Target: DUF4177 domain-containing protein, from Archaea.

Target sequence: MPRLSKAARGKFRWIGVKADLNFNSRNELINIISEIMGHNGWKLYDIRNLDELCFFILRIKLEDYSNSLESLNSYEKFQTLTSSGKIKLIRQRIF

Starting design, a 63-residue minibinder: MSPEERKELEALAGAFQFLVAYLAELARQAGVPRRITARLQTIGHEIPWAFLDGEEEEEEEEQ

Predicted structure:
């Protein structure tokens, strides 16, 4: 069976985010993101705590890109730094 | 677009997005409401797509 084309697969964007606080657990961060963006349509990737800050990467569907950016930046503790269709670029830019 | 040109535009896109994030932070420190700065950052994230042919190709997720 031939492999599906790129057009047949969904498209995603990865967003690198800076948070002005550390988290006690991955679940604590997930809960905060869920309150901002709901429980569906995103996936948490890398998390790195540095001093009093936390940097993390979210994958979101392309159709949710603009709304997600606005929601994340509306929360006082988060600031989006960069986004791309390639998670490798996000990792290179923020880590 | 050549692969070299795309790589250069991807680097510029990143630099631009970080610049906009910095400007948004300065604006918040100056009292600009988050409703406004969030919109600024959304636009800043989206502008580079005008130069990258709309959509990026398949992402490699790897091991």
């Amino acid at each position: 069976m031939p492999r599906l084309s790129k057009a047949a697969r969904g498209k995603f964007r990865w967003i690198g985010v800076k948070a002005d606080l550390n988290f006690n657990s991955r679940n604590e961060l997930i809960n905060i993101i869920s309150e901002i963006m709901g429980h569906n349509g995103w996936k948490l990737y890398d998390i790195r705590n540095l001093d009093e800050l936390c940097f993390f990467i979210l994958r979101i569907k392309l159709e949710d890109y603009s709304n997600s950016l606005e929601s994340l930046n509306s929360y006082e503790k988060f600031q989006t730094l960069t986004s791309s269709g390639k998670i490798k670029l996000i990792r290179q830019r923020i880590f | 677009m050549s692969p070299e040109e795309r790589k250069e535009l991807e680097a510029l896109a990143g630099a631009f997005q970080f610049l906009v994030a910095y400007l948004a932070e300065l604006a918040r420190q100056a009292g600009v409401p988050r409703r406004i700065t969030a919109r600024l950052q959304t636009i800043g994230h989206e502008i580079p797509w005008a130069f990258l042919d709309g959509e990026e190709e398949e992402e490699e997720e790897e091991q």

All structures and binding outcomes here are computer predictions based on modelled interfaces; none has been measured.

## Mutant 1

The parent, meaning the best design so far, is the starting design. The mutations are Q17E and R28Q in helix 1 and E59K in the loop after helix 2. Q17 H-bonds with target T82 and the S83 backbone, R28 only nears target Q79, and E59 packs against target W14. Does the mutant bind better or worse than its parent?

Result: It is predicted to bind far worse, so the parent stays. The model finds no reliable placement for the binder, so no new contacts can be read. Two of the mutations reverse or remove a charge, which may matter, but the three are not separated.

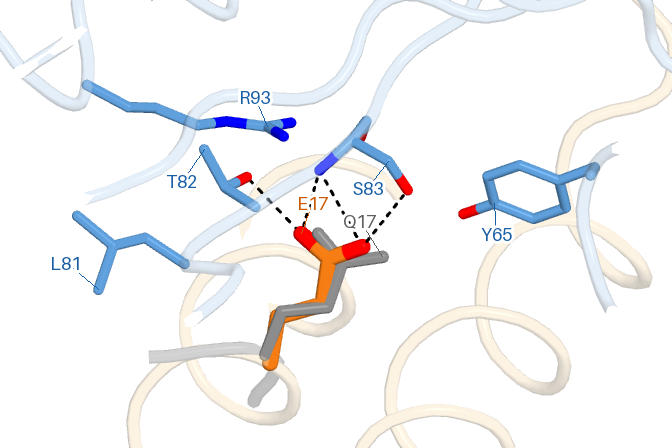
Close-up of Q17E, with the old side chain in gray, the new one in orange and target residues Y65, L81, T82, S83 and R93 in blue. Dashes in these pictures mark polar contacts in a single prediction; the description keeps to bonds found in a majority of the models.

## Mutant 2

A38P falls within helix 2, where A38 packs against target N73. E57D and E60S are in the loop; E57 has no steady contact and E60 only nears target I87. What does this set do?

Result: Predicted binding is reduced, and the parent is kept. P38 packs against target N73 and S74, but the neighboring Q41 loses its H-bond with the T80 backbone. Proline fits poorly inside a helix, which may be the cause.

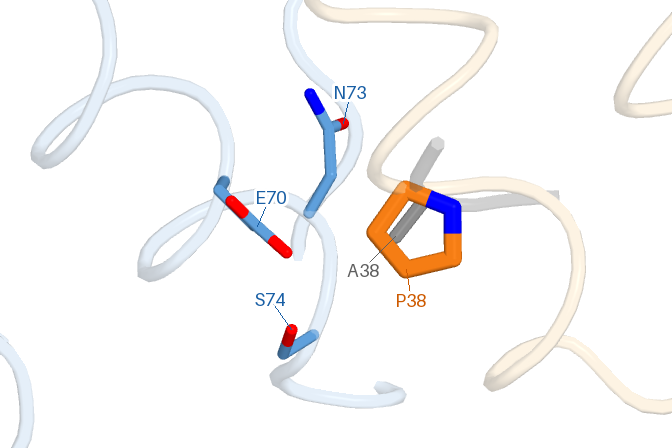
Close-up of A38P with target residues E70, N73 and S74.

## Mutant 3

Q17E returns, now with Q41N in helix 2. Q17 has the T82 and S83 contacts described above; Q41 packs against target N73 and H-bonds with the T80 backbone. Is the pair an improvement?

Result: The mutant scores far below the parent, which stays. Yet E17 keeps its H-bonds and adds a salt bridge with target R93, while N41 adds H-bonds with target N73 and T80. Elsewhere, E10 loses its salt bridge with target K86. The contacts do not explain so large a drop.

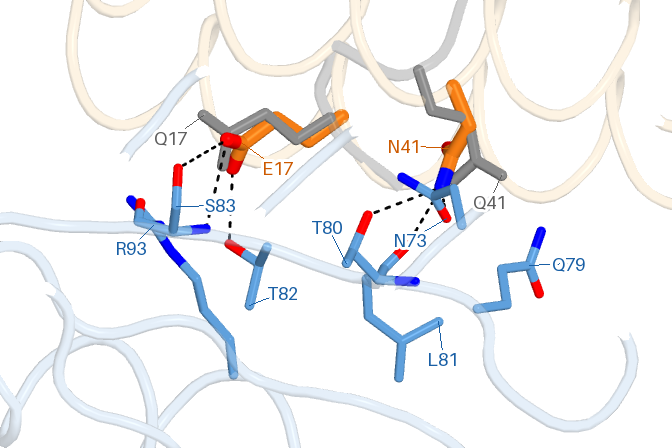
Close-up of Q17E and Q41N with target residues N73, Q79, T80, L81, T82, S83 and R93.

## Mutant 4

E25Q changes a helix 1 residue that only nears target Q79. W49A trims a helix 2 tryptophan that packs against target R13, Y65 and S84 and H-bonds with Y65. Which way does binding go?

Result: This mutant is a better predicted binder and becomes the new parent, carrying Q25 and A49. Q25 H-bonds with target K18, while A49 keeps only its packing on Y65. Since position 49 loses contacts, the large tryptophan may simply have fitted poorly, but the two mutations are not separated.

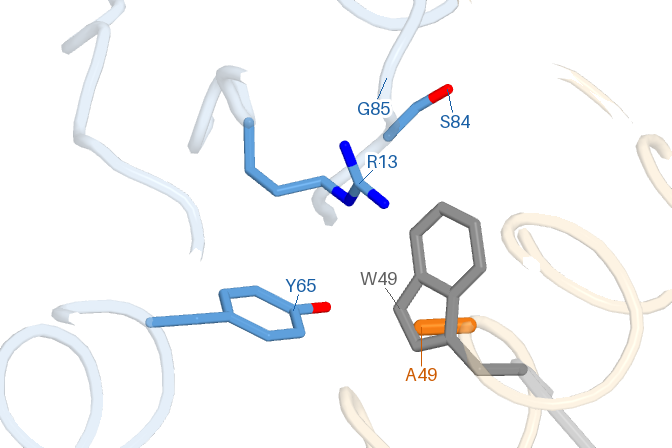
Close-up of W49A with target residues R13, Y65, S84 and G85.

## Mutant 5

Both mutations are in helix 1. E10D shortens an acid that forms a salt bridge with target K86, packs against L89 and H-bonds through its backbone with R93. F18E replaces a phenylalanine packed against target L81, T82 and R93. Can the parent be beaten?

Result: No; the mutant underperforms in silico. D10 keeps every contact of E10, whereas E18 merely skims the residues that F18 packed against. Putting a charge in place of an aromatic ring beside L81 is the likelier cause, though not an isolated one.

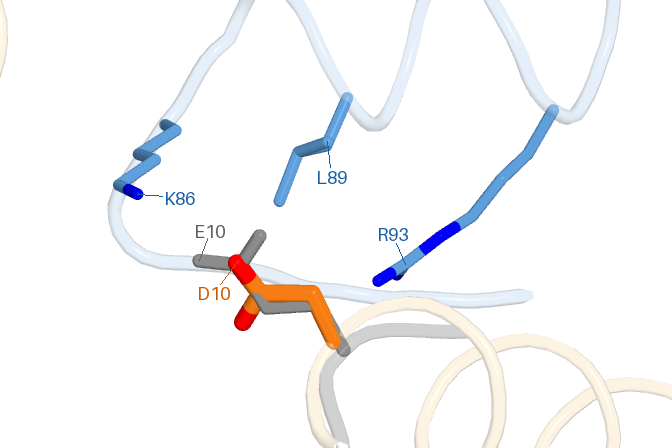
Close-up of E10D with target residues K86, L89 and R93.

## Mutant 6

G14Y and A24Q are in helix 1, and E62D is near the chain's end. G14 lies near target T82 and R93, A24 near target Q79, and E62 has no steady contact. Do larger side chains in the helix help?

Result: Predicted binding is much reduced, and the parent remains. Y14 packs against target R93, Q24 H-bonds with target N73, and D62 forms a salt bridge with target K43. These gains do not explain the result; tyrosine's bulk in place of glycine may disturb the fit.

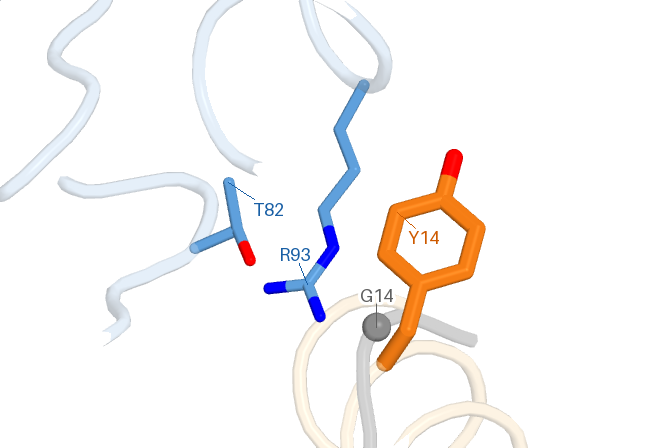
Close-up of G14Y with target residues T82 and R93.

## Mutant 7

T42Y enlarges a helix 2 residue that packs against target S66 and L69. D53Y, in the loop, replaces an acid in a salt bridge with target R13. How does the mutant fare?

Result: It is a far poorer predicted binder, so the parent stands. Y42 still packs against S66 and L69 and gains an H-bond with S66; Y53 only skims R13. Nearby, H45 loses its backbone H-bond with target Y65. The extra bulk at 42 may crowd this part of the interface.

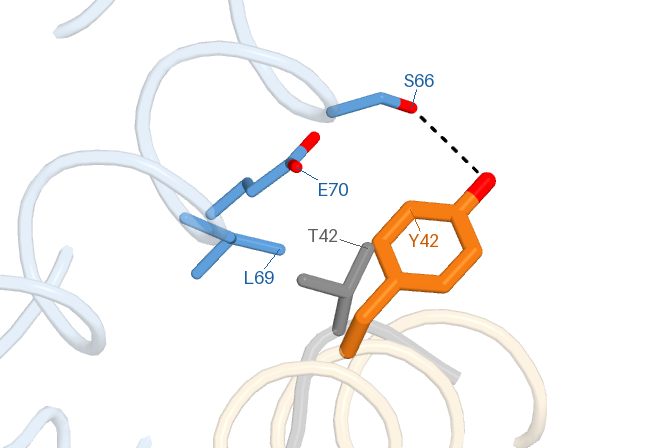
Close-up of T42Y with target residues S66, L69 and E70.

## Mutant 8

A21V is in helix 1, where A21 packs against target Q79 and L81 and its backbone H-bonds with Q79. A38G alters the helix 2 alanine on target N73, and D53Q removes the acid paired with target R13. Better or worse?

Result: Worse, by a plain margin, and the parent is unchanged. V21 keeps the packing but not the backbone H-bond, G38 only nears N73, and Q53 has no steady contact. Glycine has no side chain to pack with, which may contribute.

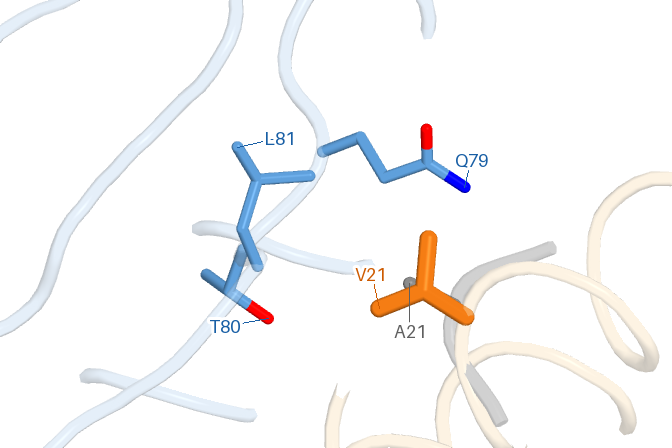
Close-up of A21V with target residues Q79, T80 and L81.

## Mutant 9

Q25L replaces the helix 1 partner of target K18. Q41Y changes a helix 2 residue that now packs against target N73 and H-bonds with Q79 and the T80 backbone. E59D shortens a loop acid that has no steady contact in this parent. What follows?

Result: The mutant scores far below the parent, which is kept. The binder shifts on the target. L25 only nears K18 and Q79, D59 only nears G10, and Y41 keeps its H-bond with Q79 but loses the one with the T80 backbone. Tyrosine's size may be part of the cause.

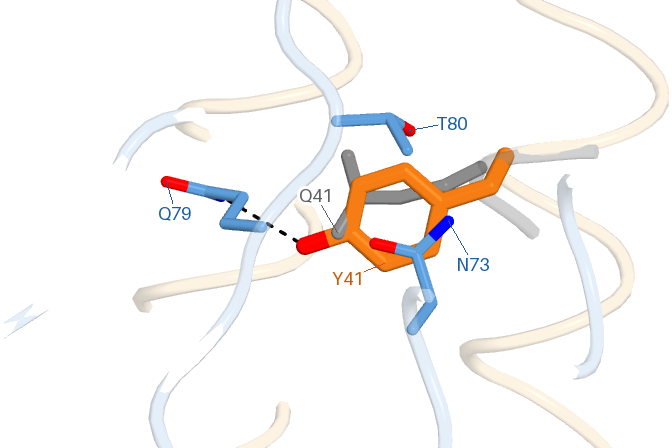
Close-up of Q41Y with target residues N73, Q79 and T80.

## Mutant 10

R6Y, in helix 1, removes a positive charge near target K86. H45M, in helix 2, replaces a histidine that packs against target L69, T80, T82 and S83, H-bonds with T80 and S83, and H-bonds through its backbone with Y65. E60Y changes a loop residue near target W14, Y45 and I87. Does this help?

Result: It is predicted to bind far worse, and the parent stays. The pose shifts. M45 keeps the backbone H-bond and much of the packing, but not the side-chain H-bonds, which methionine is poorly suited to replace. Y6 and Y60 add only glancing contacts.

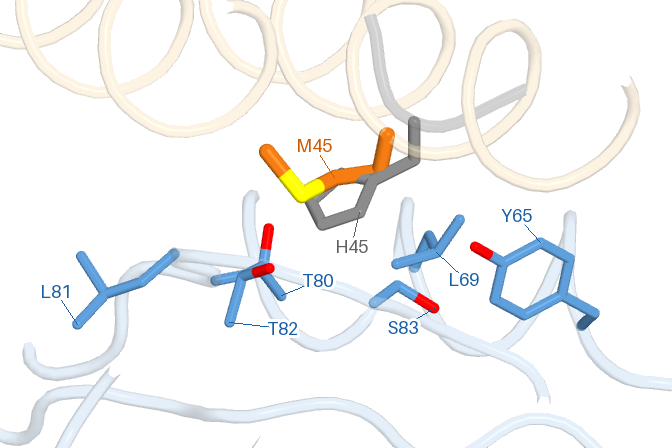
Close-up of H45M with target residues Y65, L69, T80, L81, T82 and S83.

## Mutant 11

Q25M again alters the partner of target K18, A38D puts an acid in place of the alanine on target N73, and E57M changes a loop residue near target K11. Where does it rank?

Result: Below the parent, which is retained. The pose shifts; M25 and D38 only near their old partners, and M57 has no steady contact. A charge replacing small, nonpolar A38 may contribute, but no mutation is isolated.

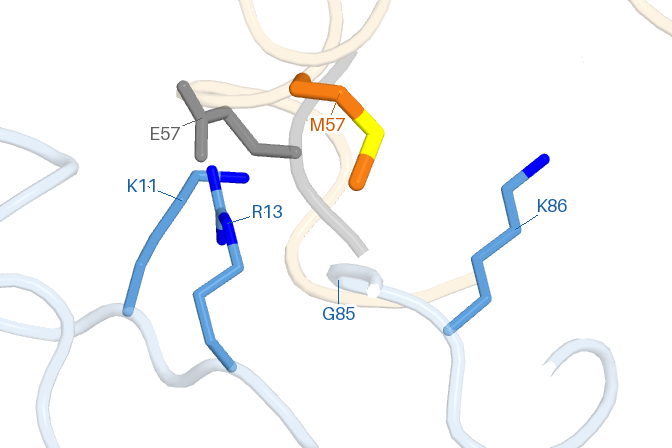
Close-up of E57M with target residues K11, R13, G85 and K86.

## Mutant 12

Q25E restores the starting residue. Q41N returns, and T42I replaces the threonine on target S66 and L69. Q25 and Q41 have the K18, N73, Q79 and T80 contacts already described. What is the net effect?

Result: Predicted binding is essentially unchanged, and the parent is kept. E25 only nears Q79, N41 H-bonds with target N73, T80 and the T80 backbone, and I42 packs against L69 and E70. R34 loses packing on N73 and S74, so gains and losses may cancel.

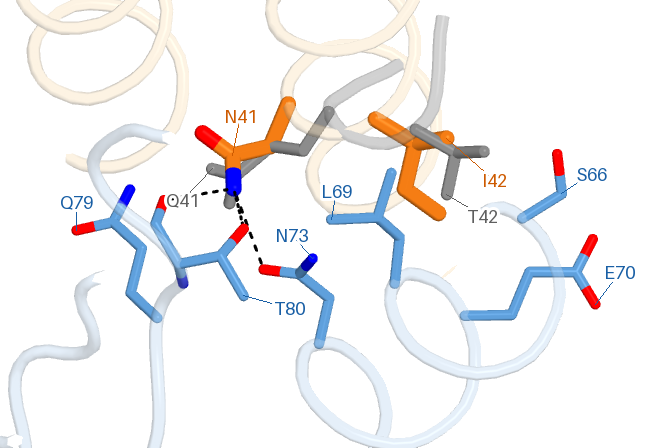
Close-up of Q41N and T42I with target residues S66, L69, E70, N73, Q79 and T80.

## Mutant 13

A21L enlarges the helix 1 alanine on target Q79 and L81. Q41L replaces the H-bonding glutamine of helix 2, and E59Y changes a loop residue without steady contact. Does more nonpolar surface pay?

Result: The mutant underperforms by a large margin, so the parent stays. No trustworthy pose emerges, and new contacts cannot be described. Leucine's side chain cannot H-bond as Q41 does, which may be one cause.

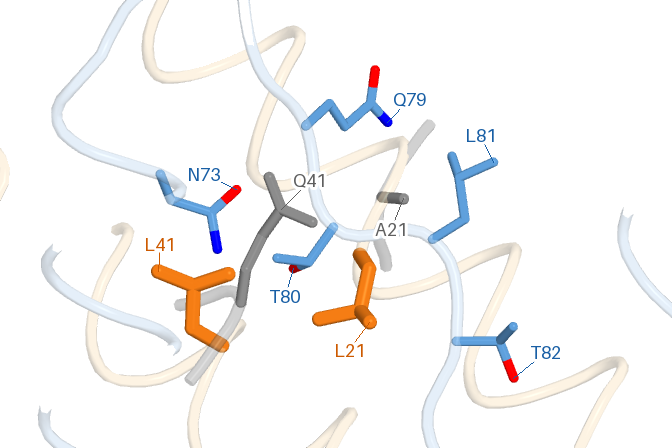
Close-up of A21L and Q41L with target residues N73, Q79, T80, L81 and T82.

## Mutant 14

Q17S shortens the helix 1 residue bound to target T82 and the S83 backbone. H45D replaces the helix 2 histidine on target L69, T80, T82 and S83. Can smaller polar groups serve as well?

Result: Predicted binding is far weaker, and the parent remains. The pose shifts. S17 keeps only an H-bond with T82; D45 gains a salt bridge with target R13 and keeps an H-bond with S83, but leaves L69, T80 and T82. The shorter side chains may reach too little of the surface.

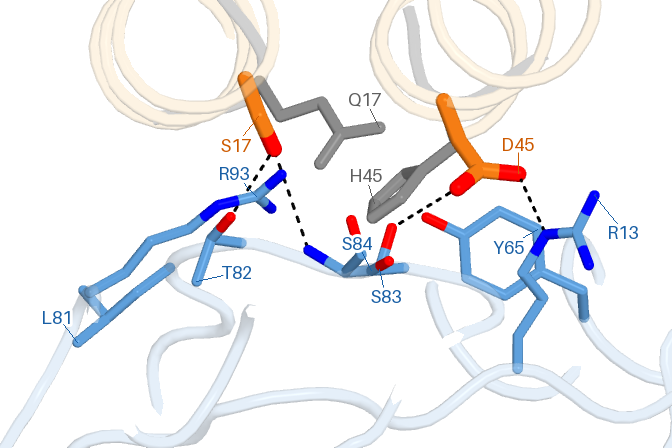
Close-up of H45D and Q17S, with the old binder laid onto the new pose and target residues R13, Y65, L81, T82, S83, S84 and R93.

## Mutant 15

E46D shortens a helix 2 acid that packs against target Y65 and H-bonds with S66. E56K reverses the charge of a loop residue near target K86. What happens?

Result: The mutant is a far poorer predicted binder than the parent, which stays. D46 keeps the S66 H-bond but not the Y65 packing, and K56 has no steady contact. A positive charge brought near K86 may be unfavorable.

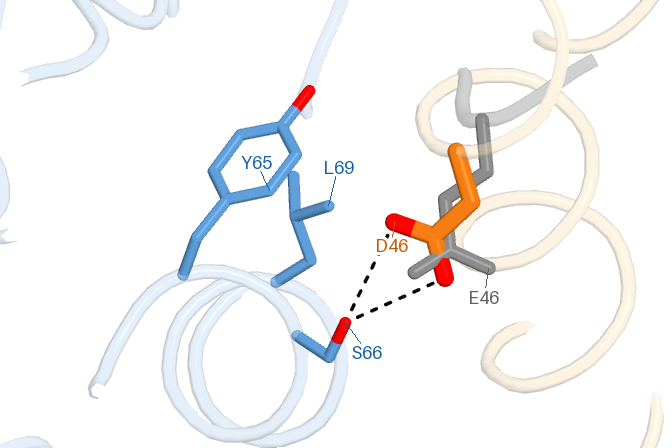
Close-up of E46D with target residues Y65, S66 and L69.

## Mutant 16

T42Y returns, joined by E46W in helix 2 and E59W in the loop. T42 packs against target S66 and L69, E46 touches Y65 and S66, and E59 has no steady contact. Do three aromatics help?

Result: They score far below the parent, which is kept. Y42 packs only against S66, W46 packs against Y65 without the S66 H-bond, and W59 finds no steady partner. The two large helix residues may be too bulky here.

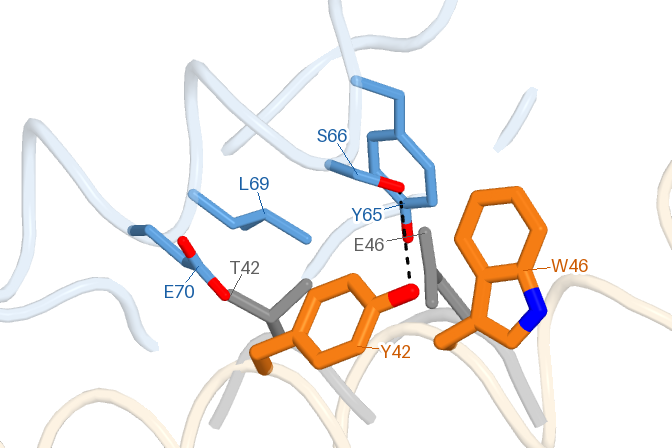
Close-up of T42Y and E46W with target residues Y65, S66, L69 and E70.

## Mutant 17

E10K reverses the charge of the helix 1 acid paired with target K86. D53Y replaces the loop acid paired with target R13, and E59L makes another loop position nonpolar. Is the parent surpassed?

Result: No; predicted binding is reduced. K10 keeps its backbone H-bond with R93 but now faces K86 with a like charge, a probable cost. Y53 packs against target S84 and L59 against target K11, without making up the loss.

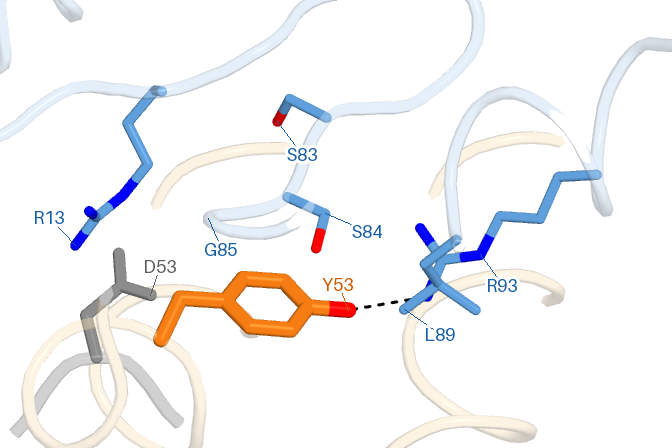
Close-up of D53Y with target residues R13, S83, S84, G85, L89 and R93.

## Mutant 18

Q41N appears again, with D53A and E57S in the loop. Q41 packs against target N73 and H-bonds with Q79 and the T80 backbone, D53 pairs with target R13, and E57 only nears target K11. How does this combination rank?

Result: It outperforms the parent in silico and replaces it. N41 keeps those contacts and adds an H-bond with the T80 side chain, a possible source of the gain. A53 gives up the R13 salt bridge, and S57 skims K11, F12, R13 and G85. T42 also gains an H-bond with N73. The three mutations are not separated.

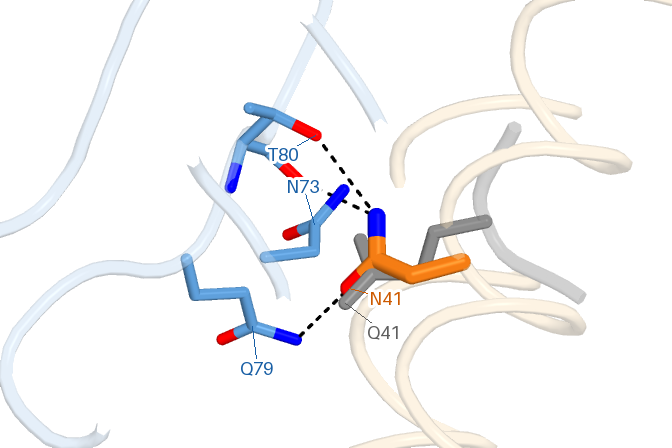
Close-up of Q41N with target residues N73, Q79 and T80.

## The final design

The last mutant is the overall best, predicted to bind far better than the starting design. It carries E25Q, Q41N, W49A, D53A and E57S.

Final sequence: MSPEERKELEALAGAFQFLVAYLAQLARQAGVPRRITARLNTIGHEIPAAFLAGEESEEEEEQ

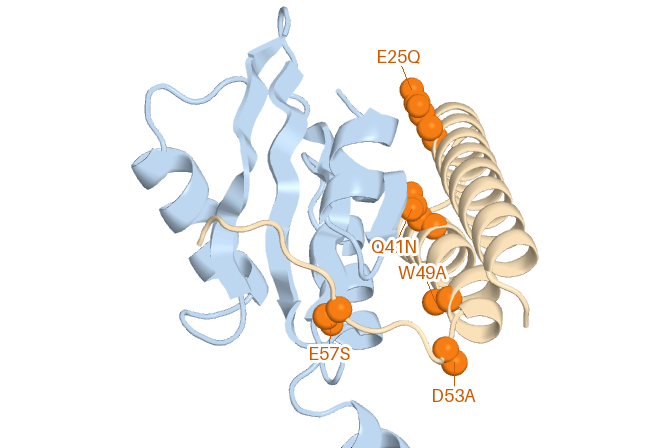
The whole final complex, with the target in pale blue, the binder in pale orange and the side chains that differ from the start as orange spheres.

## What this target wants from a binder

The predictions favor two helices with well-matched polar contacts and few bulky additions. Most mutations came in groups, so these lessons are tendencies.

In helix 1, position 10 suits an acid facing target K86; lysine there appears only in a weaker mutant. Position 17 favors glutamine, which H-bonds with T82 and the S83 backbone; glutamate and serine both accompany large losses. Position 18 favors phenylalanine against L81, T82 and R93, and position 21 favors small alanine. Position 25 is more tolerant: the H-bond with K18 is absent from the final design.

In helix 2, alanine suits position 38, where proline, glycine and aspartate all accompany losses. Position 41 needs a side chain that H-bonds around Q79 and T80. Asparagine is in the best design, but its results vary with its companions. Position 42 favors threonine; isoleucine appears in a neutral mutant, and tyrosine in two much weaker ones. Histidine at 45 and glutamate at 46 have no successful replacement here, and alanine at 49 belongs to an improved pair.

In the loop, the salt bridge between D53 and target R13 seems dispensable. E59 is best left acidic: it packs against W14 and pairs with target R59 in the final model, and every replacement tried accompanies a loss. Avoid adding positive charge near K86, and do not count contacts alone, since several mutants gain them and are still predicted to bind worse.